The target is a bacterial protein containing a 2Fe-2S ferredoxin-type domain. Its binding site consists mostly of loops, one of them rich in cysteine, alongside a helical stretch bearing aromatic side chains.

Target sequence: MSKTYTVEFHHQGQVHTLEVPEDQPILQAADAAGLDLPNSCNAGVCTTCAAKLQAGEVDQSEGMGLSPELQAEGYALLCVSYPRSNLKLDTGKEDEVYSRQFGQSS

The starting design is an 84-residue minibinder that meets this site with its first two helices: SMRRRLRAFVQFILQNRRALAAGEGKEYRKTMNEIMFAVENMSPSIRRMMRELVREELRRVAGEGSEEGREKRFALELMLRILQ

Predicted starting complex, target first:
Amino acid sequence: MSKTYTVEFHHQGQVHTLEVPEDQPILQAADAAGLDLPNSCNAGVCTTCAAKLQAGEVDQSEGMGLSPELQAEGYALLCVSYPRSNLKLDTGKEDEVYSRQFGQSS
Amino acid sequence: SMRRRLRAFVQFILQNRRALAAGEGKEYRKTMNEIMFAVENMSPSIRRMMRELVREELRRVAGEGSEEGREKRFALELMLRILQ
């Protein structure tokens, strides 16, 4: 019923591929598959689940913790991100996002 | 929805209550930066609506003496201070 997309996770030097429904948060699908991706609030406020898209598009309109500029550059908060195409993403971008949004004083 | 967004802030604040209560340190600054940034992303009208919702929720929990009520009050009071 729900359309699914292939999501390729580049996590800790390994590649994992999952089929993720368009109506399921990407982080939730990864957790269900046993990937231990960085997470904290799971509600789009913090930057812990930040990743960078190398290919594809997501809907993260419910997210509050990531600037429009970083979203345009391909960063996404996976806990509130839904796939809208096949995706290729690099996980573990919290430090990078935090530094970009708040400078080097983290 | 606005209520869903407020629940997200409350949940995040309570997950970090210890650091936020300390009022200092790296974890406090990181958590406060994230909260303040998310609030600053709200439009003025959304910020105003959230402020009113926080005030309503504070009145609702005012009569609760439960531990849950006290924790929720802590988070709501912090949000109100940030939303000014």
């Amino acid at each position: 019923m729900s359309k699914t997309y292939t999501v390729e996770f580049h996590h800790q030097g390994q590649v994992h591929t999952l089929e993720v429904p368009e109506d399921q948060p990407i982080l939730q699908a990864a957790d269900a598959a046993g990937l231990d991706l960085p997470n904290s609030c799971n509600a789009g406020v913090c930057t812990t689940c930040a990743a960078k898209l190398q290919a594809g598009e997501v809907d993260q309109s419910e997210g509050m913790g990531l600037s429009p500029e970083l979203q345009a550059e391909g960063y996404a908060l996976l806990c509130v991100s839904y796939p809208r195409s096949n995706l290729k993403l690099d996980t573990g971008k919290e430090d990078e996002v935090y530094s970009r949004q708040f400078g080097q004083s983290s | 929805s606005m209520r869903r967004r407020l629940r997200a802030f409350v949940q995040f604040i309570l997950q970090n209550r210890r650091a936020l209560a300390a009022g200092e340190g790296k974890e406090y600054r990181k958590t406060m930066n994230e909260i303040m940034f998310a609030v600053e992303n709200m439009s003025p009208s959304i910020r105003r609506m959230m402020r009113e919702l926080v005030r309503e929720e504070l009145r609702r929990v005012a009569g609760e003496g439960s531990e849950e009520g006290r924790e929720k009050r802590f988070a709501l009071e912090l949000m109100l201070r940030i939303l000014q």

Structures and binding changes alike come from computation, and none has been checked by experiment. Each trial changes the best binder so far, called the reference.

Trial 1, with valine in place of Asn33 in the second helix, is expected to enhance affinity. The asparagine hydrogen-bonds to target Tyr98 and lies against both it and Phe102, whereas valine touches only Phe102. A small nonpolar group may suit this aromatic surface, although contacts also shift elsewhere, including a new hydrogen bond from binder Arg5 to the backbone of target Asn42. Val33 is carried forward.

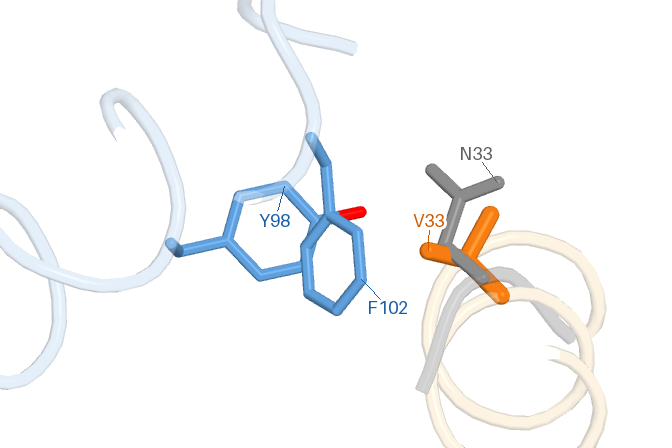
Valine (orange) in place of Asn33 (gray), with target Tyr98 and Phe102 in blue. Throughout, dashed lines are the polar contacts of just the one model drawn; the discussion ignores those that don't recur across predictions.

In trial 2, leucine in place of Phe37 in the second helix is predicted to diminish binding sharply. The phenylalanine spans target Gly65, Leu66, Ser67, Gln101 and Phe102, and with leucine the binder cannot be placed reliably. A broad ring seems necessary to bridge the target's loop and helix.

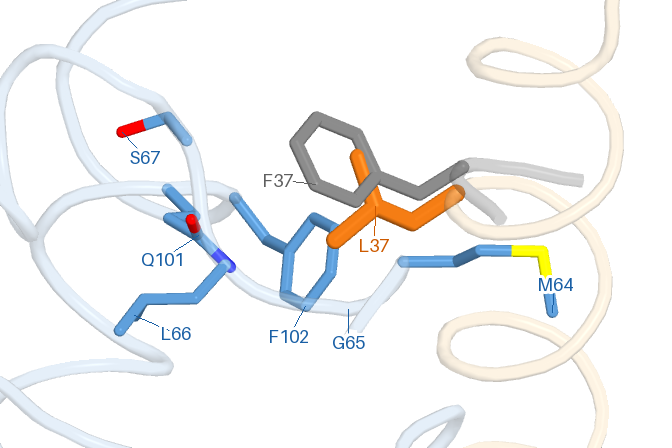
Leucine in place of Phe37, with target Met64 to Ser67, Gln101 and Phe102.

Trial 3 puts glycine in place of Ala8 in the first helix and gives a poorer predicted binder. Alanine rests on target Ala43, while glycine only grazes Cys41 and Ala43, and binder Arg5 loses its bond to target Asn42. Removing the methyl group probably costs both packing and helix stability.

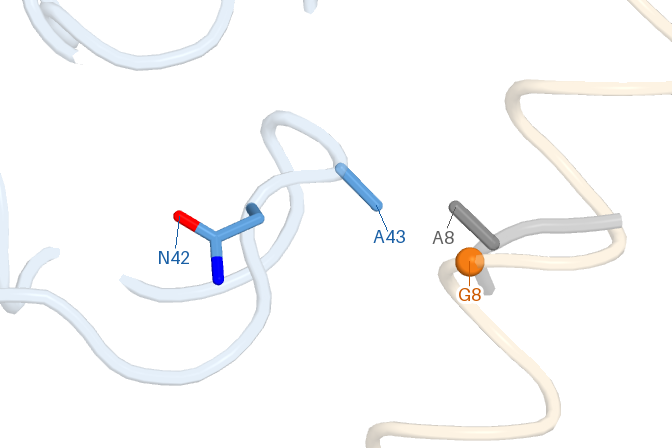
Glycine in place of Ala8, with target Asn42 and Ala43.

Alanine in place of Leu6, also in the first helix, is expected to reduce affinity in trial 4. Leucine lies against target Met64, and the alanine variant has no dependable modelled arrangement. A methyl group is probably too short to maintain this hydrophobic contact.

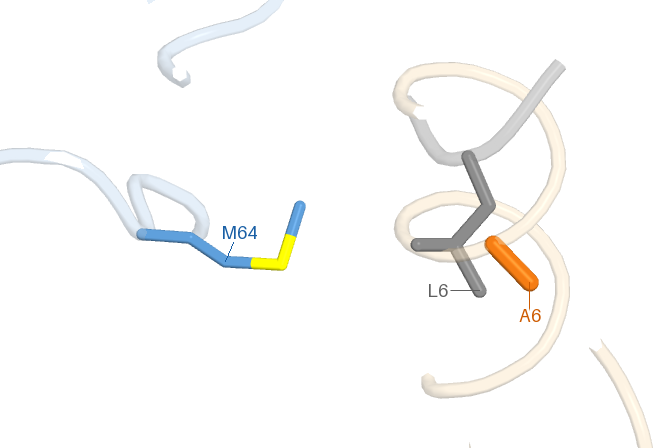
Alanine in place of Leu6, with target Met64.

Trial 5, with glutamine in place of Glu34 in the second helix, is predicted to boost binding. The glutamate touches target Cys46 but sits near the like charge of target Glu94. Glutamine keeps the Cys46 contact, reaches Tyr98 and Phe102, and hydrogen-bonds to the Thr47 backbone. Binder Lys26 also gains a bond to the backbone of target Ser106. The neutral amide plausibly relieves repulsion while remaining polar, and Gln34 joins the reference.

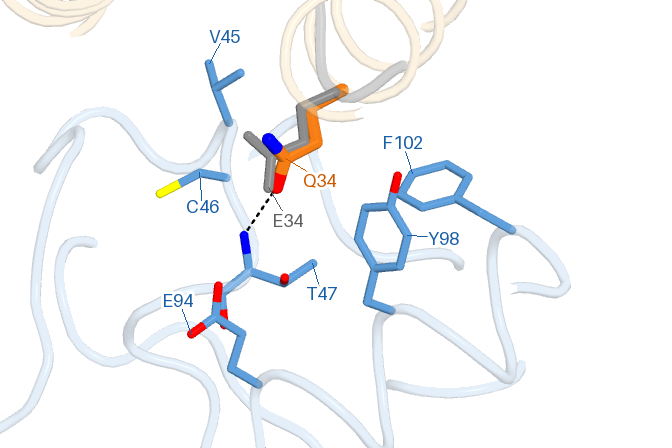
Glutamine in place of Glu34, with target Cys46, Thr47, Glu94, Tyr98 and Phe102.

With glutamate in place of Ala38 in the second helix, trial 6 is a much poorer predicted binder. Alanine sits against target Val45 and Met64, and no trustworthy complex emerges with glutamate. Burying a charge against these nonpolar side chains is the likely cost.

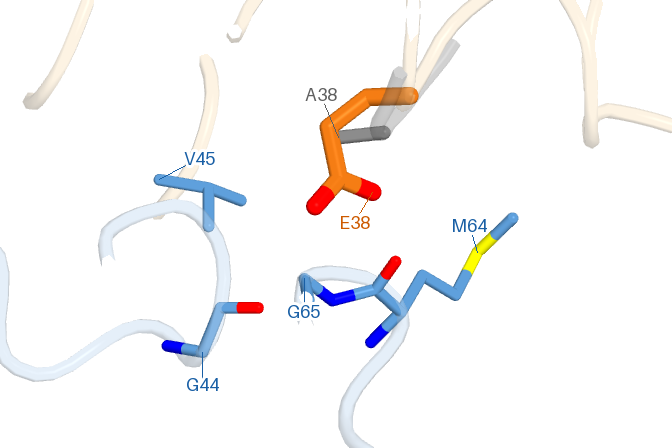
Glutamate in place of Ala38, with target Gly44, Val45, Met64 and Gly65.

Trial 7 puts glycine in place of Ala8 in the reference that now carries Gln34, and is expected to reduce affinity greatly. Contact with target Ala43 again fades. Binder Arg5 and Gln34 lose their bonds to the backbones of target Asn42 and Thr47, and binder Met2 leaves target Glu62, suggesting a disturbance that reaches both helices.

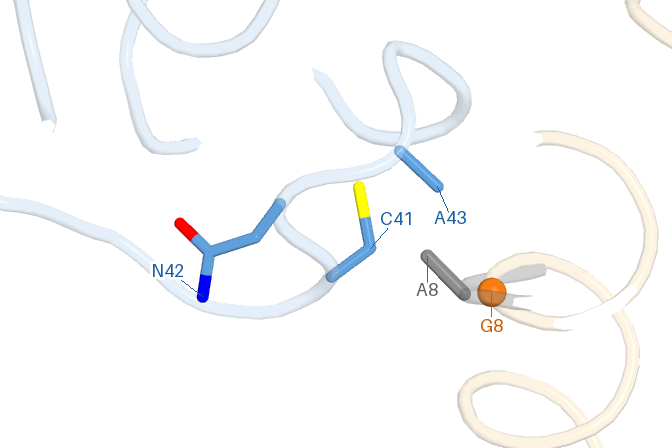
Glycine in place of Ala8, with target Cys41, Asn42 and Ala43.

In trial 8, aspartate in place of Asn41 in the second helix is predicted to diminish binding strongly. Asparagine hydrogen-bonds to the backbone of target Met64, while the aspartate variant's placement is uncertain. The two side chains are similar in shape, so the likely cause is the added charge or the loss of a hydrogen-bond donor.

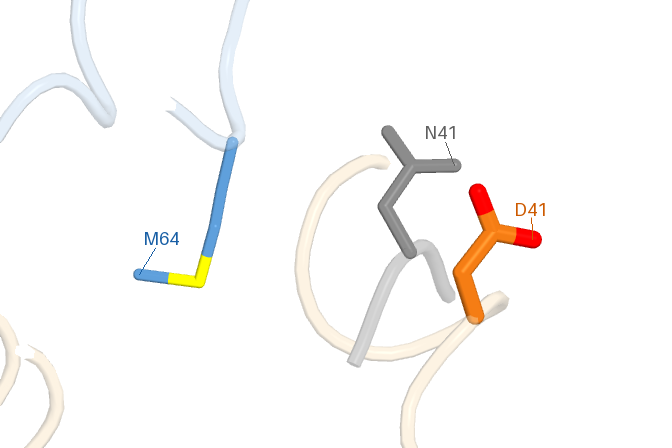
Aspartate in place of Asn41, with target Met64.

Valine in place of Ala38 leaves predicted affinity about the same in trial 9. Valine touches target Met64 but no longer Val45. The start of the binder rearranges: Arg4 gains a salt bridge with target Glu62 as Ser1 and Met2 release it, and Arg5 trades a backbone bond at target Asn42 for one at Gly63. These shifts may cancel out, and the reference keeps alanine.

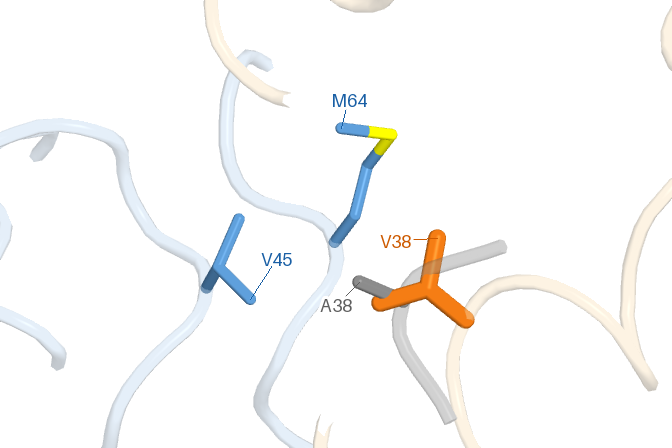
Valine in place of Ala38, with target Val45 and Met64.

Trial 10, with methionine in place of Gln34, yields a poorer predicted binder. Methionine still meets target Cys46, Tyr98 and Phe102, but the bond to the Thr47 backbone disappears, as does that between binder Lys26 and target Ser106. Glutamine therefore appears to contribute hydrogen bonding as well as neutrality.

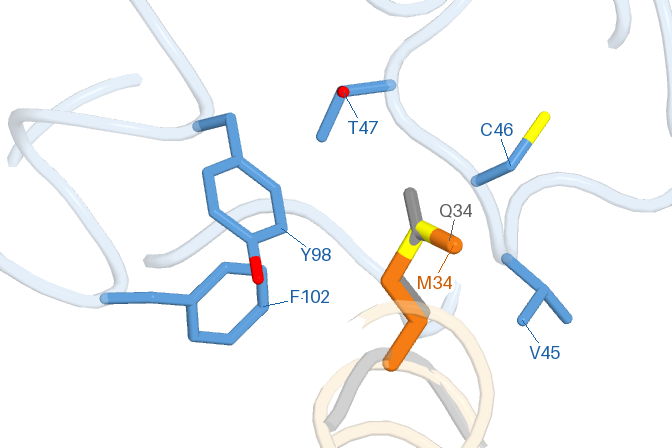
Methionine in place of Gln34, with target Cys46, Thr47, Tyr98 and Phe102.

Trial 11 combines methionine in place of Ala8 with tryptophan in place of Phe12, both in the first helix, and is predicted to boost binding greatly. Methionine extends the contact with target Ala43 to Asn42. Tryptophan retains the phenylalanine's packing against target Cys41, Val45 and Cys46 and adds a hydrogen bond to Ser40, which its ring NH makes possible. Binder Ala38 loses touch with target Met64. Fuller coverage of the cysteine-rich loop may explain the gain, though neither change can be credited alone. Both enter the reference.

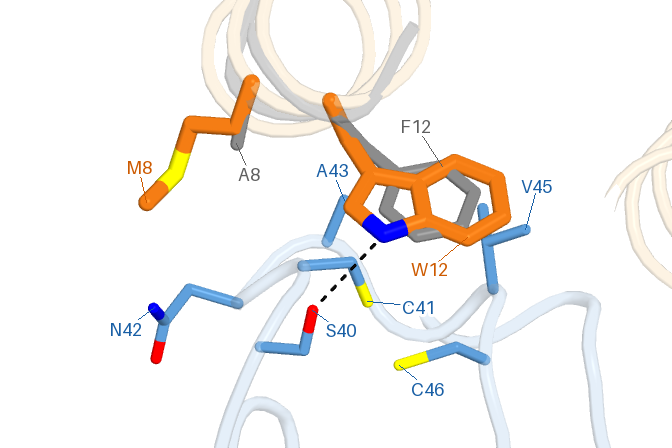
Methionine in place of Ala8 and tryptophan in place of Phe12, with target Ser40 to Ala43, Val45 and Cys46.

Trial 12 combines tryptophan in place of Arg5 with lysine in place of Gln15, both in the first helix, and is expected to reduce affinity substantially. Arginine forms a salt bridge with target Glu62, touches Val80, and hydrogen-bonds to Tyr82 and the backbones of Asn42 and Cys79. Tryptophan instead lies on target Ala43 and Val45, bonding to the Ala43 backbone, and binder Met2 and Leu6 lose their contacts. Position 15 only brushes target Ser40 with either residue. Loss of the arginine network is the likelier cause, although the changes are not tested separately.

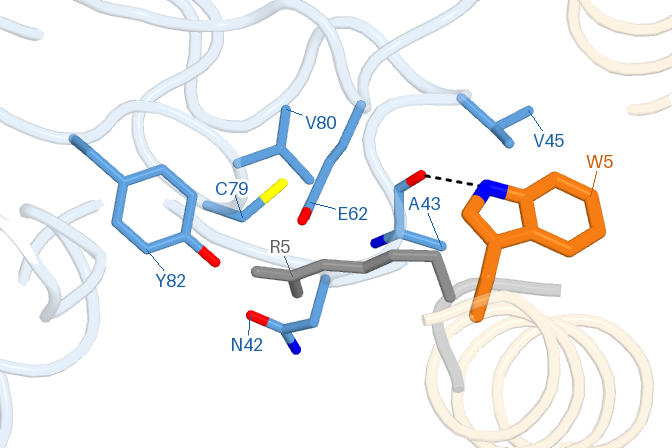
Tryptophan in place of Arg5, with target Asn42, Ala43, Val45, Glu62, Cys79, Val80 and Tyr82.

Glutamate in place of Lys30 in the second helix is predicted to diminish binding in trial 13. Contact with target Tyr98 survives, but the salt bridge to Glu94 and the contact with Ser106 do not. Reversing the charge probably turns an attraction into a repulsion.

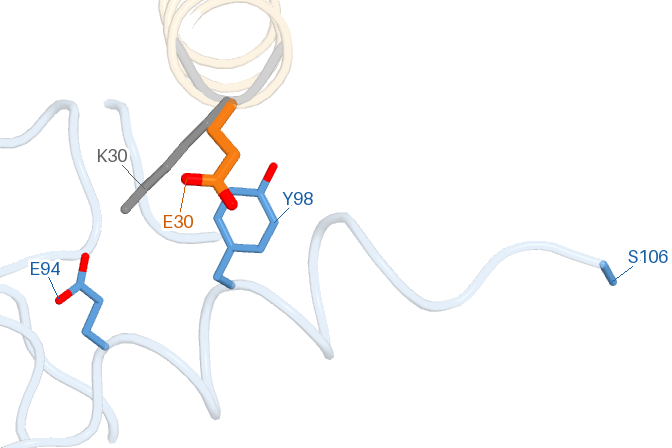
Glutamate in place of Lys30, with target Glu94, Tyr98 and Ser106.

Trial 14, with asparagine in place of Ser1 at the amino terminus and tryptophan in place of Ala38, is a far poorer predicted binder. In the reference, the Ser1 backbone bonds to target Glu62 and Ala38 touches target Val45. The variant cannot be positioned with confidence. Crowding by the large ring is plausible, but a contribution from position 1 cannot be excluded.

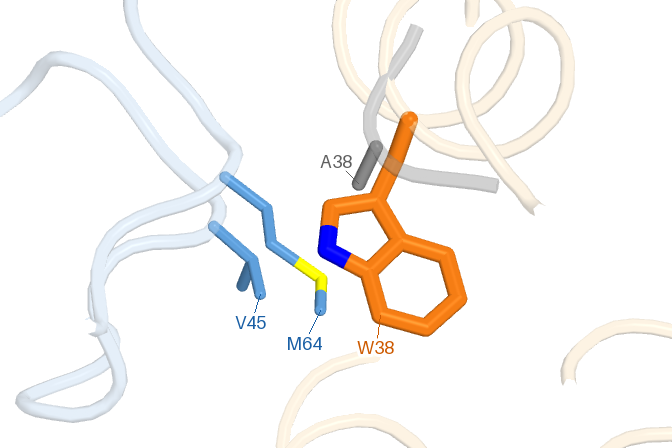
Tryptophan in place of Ala38, with target Val45 and Met64.

In trial 15, methionines in place of both Val33 and Gln34 are expected to reduce affinity. Valine in this reference touches target Tyr98 and Phe102, while its replacement reaches only Phe102. Position 34 keeps its packing but again loses the bond to target Thr47. This agrees with trial 10 and leaves the separate effect of Met33 unresolved.

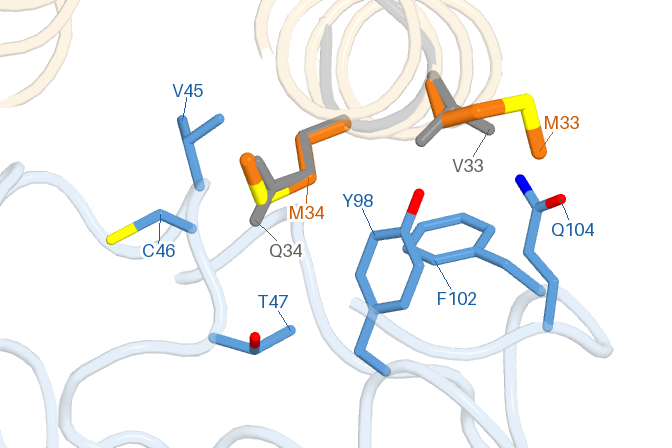
Methionines in place of Val33 and Gln34, with target Cys46, Thr47, Tyr98 and Phe102.

Aspartate in place of Ala38 is predicted to diminish binding severely in trial 16. Where alanine rests on target Val45, aspartate gives no reliable binding geometry. As with glutamate, a carboxylate seems ill suited to this nonpolar spot.

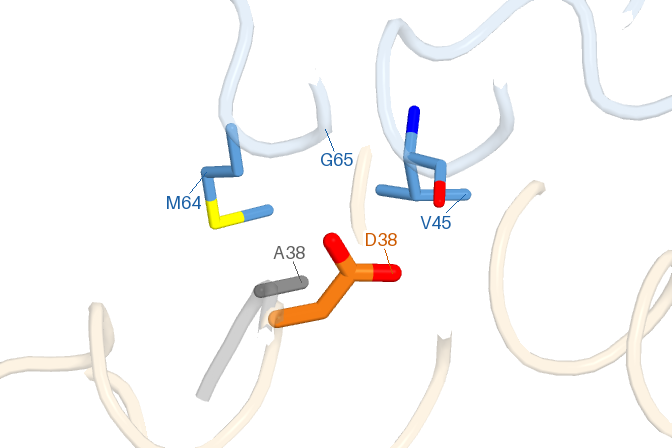
Aspartate in place of Ala38, with target Val45, Met64 and Gly65.

Trial 17 puts leucine in place of Lys26 and isoleucine in place of Phe37, both in the second helix, and gives a much poorer predicted binder. Leucine loses the bond to target Ser106 and finds no lasting contact. Isoleucine keeps only target Gln101 among the ring's partners, and binder Gln34 parts from target Thr47 and Tyr98. Trial 2 points to the missing ring as a cause, though both changes may contribute.

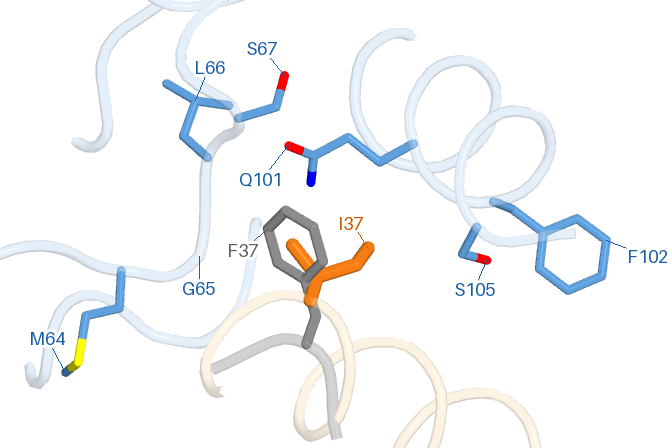
Isoleucine in place of Phe37, with target Met64 to Ser67, Gln101 and Phe102.

The best design overall is that of trial 11, which carries Met8, Trp12, Val33 and Gln34 and is a far better predicted binder than the starting design.

Final sequence: SMRRRLRMFVQWILQNRRALAAGEGKEYRKTMVQIMFAVENMSPSIRRMMRELVREELRRVAGEGSEEGREKRFALELMLRILQ

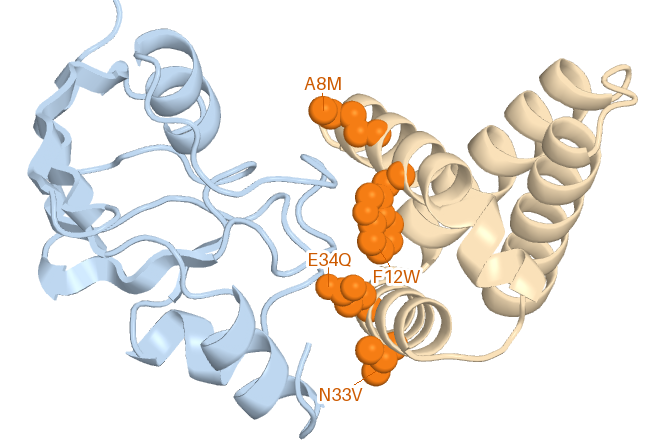
The final complex, with the target in pale blue, the binder in pale orange and the side chains that differ from the start as orange spheres.

The predictions favor a binder that engages this target with both helices. On the first, they favor methionine at position 8 together with tryptophan at 12 over the target loop from Ser40 to Cys46, arginine at 5 for the polar network around target Glu62, and leucine at 6 against target Met64. Binder Phe9 also touches target Val45 and Met64, but is untested. On the second, they favor a positive charge at 30 beside target Glu94, compact valine at 33 on the aromatic patch, and an aromatic ring at 37. Neutral amides at 34 and 41 supply hydrogen bonds to the target backbone, and position 38 suits a small nonpolar residue, either alanine or valine. The predictions disfavor acidic side chains at 30, 34, 38 and 41, glycine at 8, a shortened side chain at 6, methionine at 34, aliphatic replacements at 37 and, less certainly, a bulky ring at 5 or 38.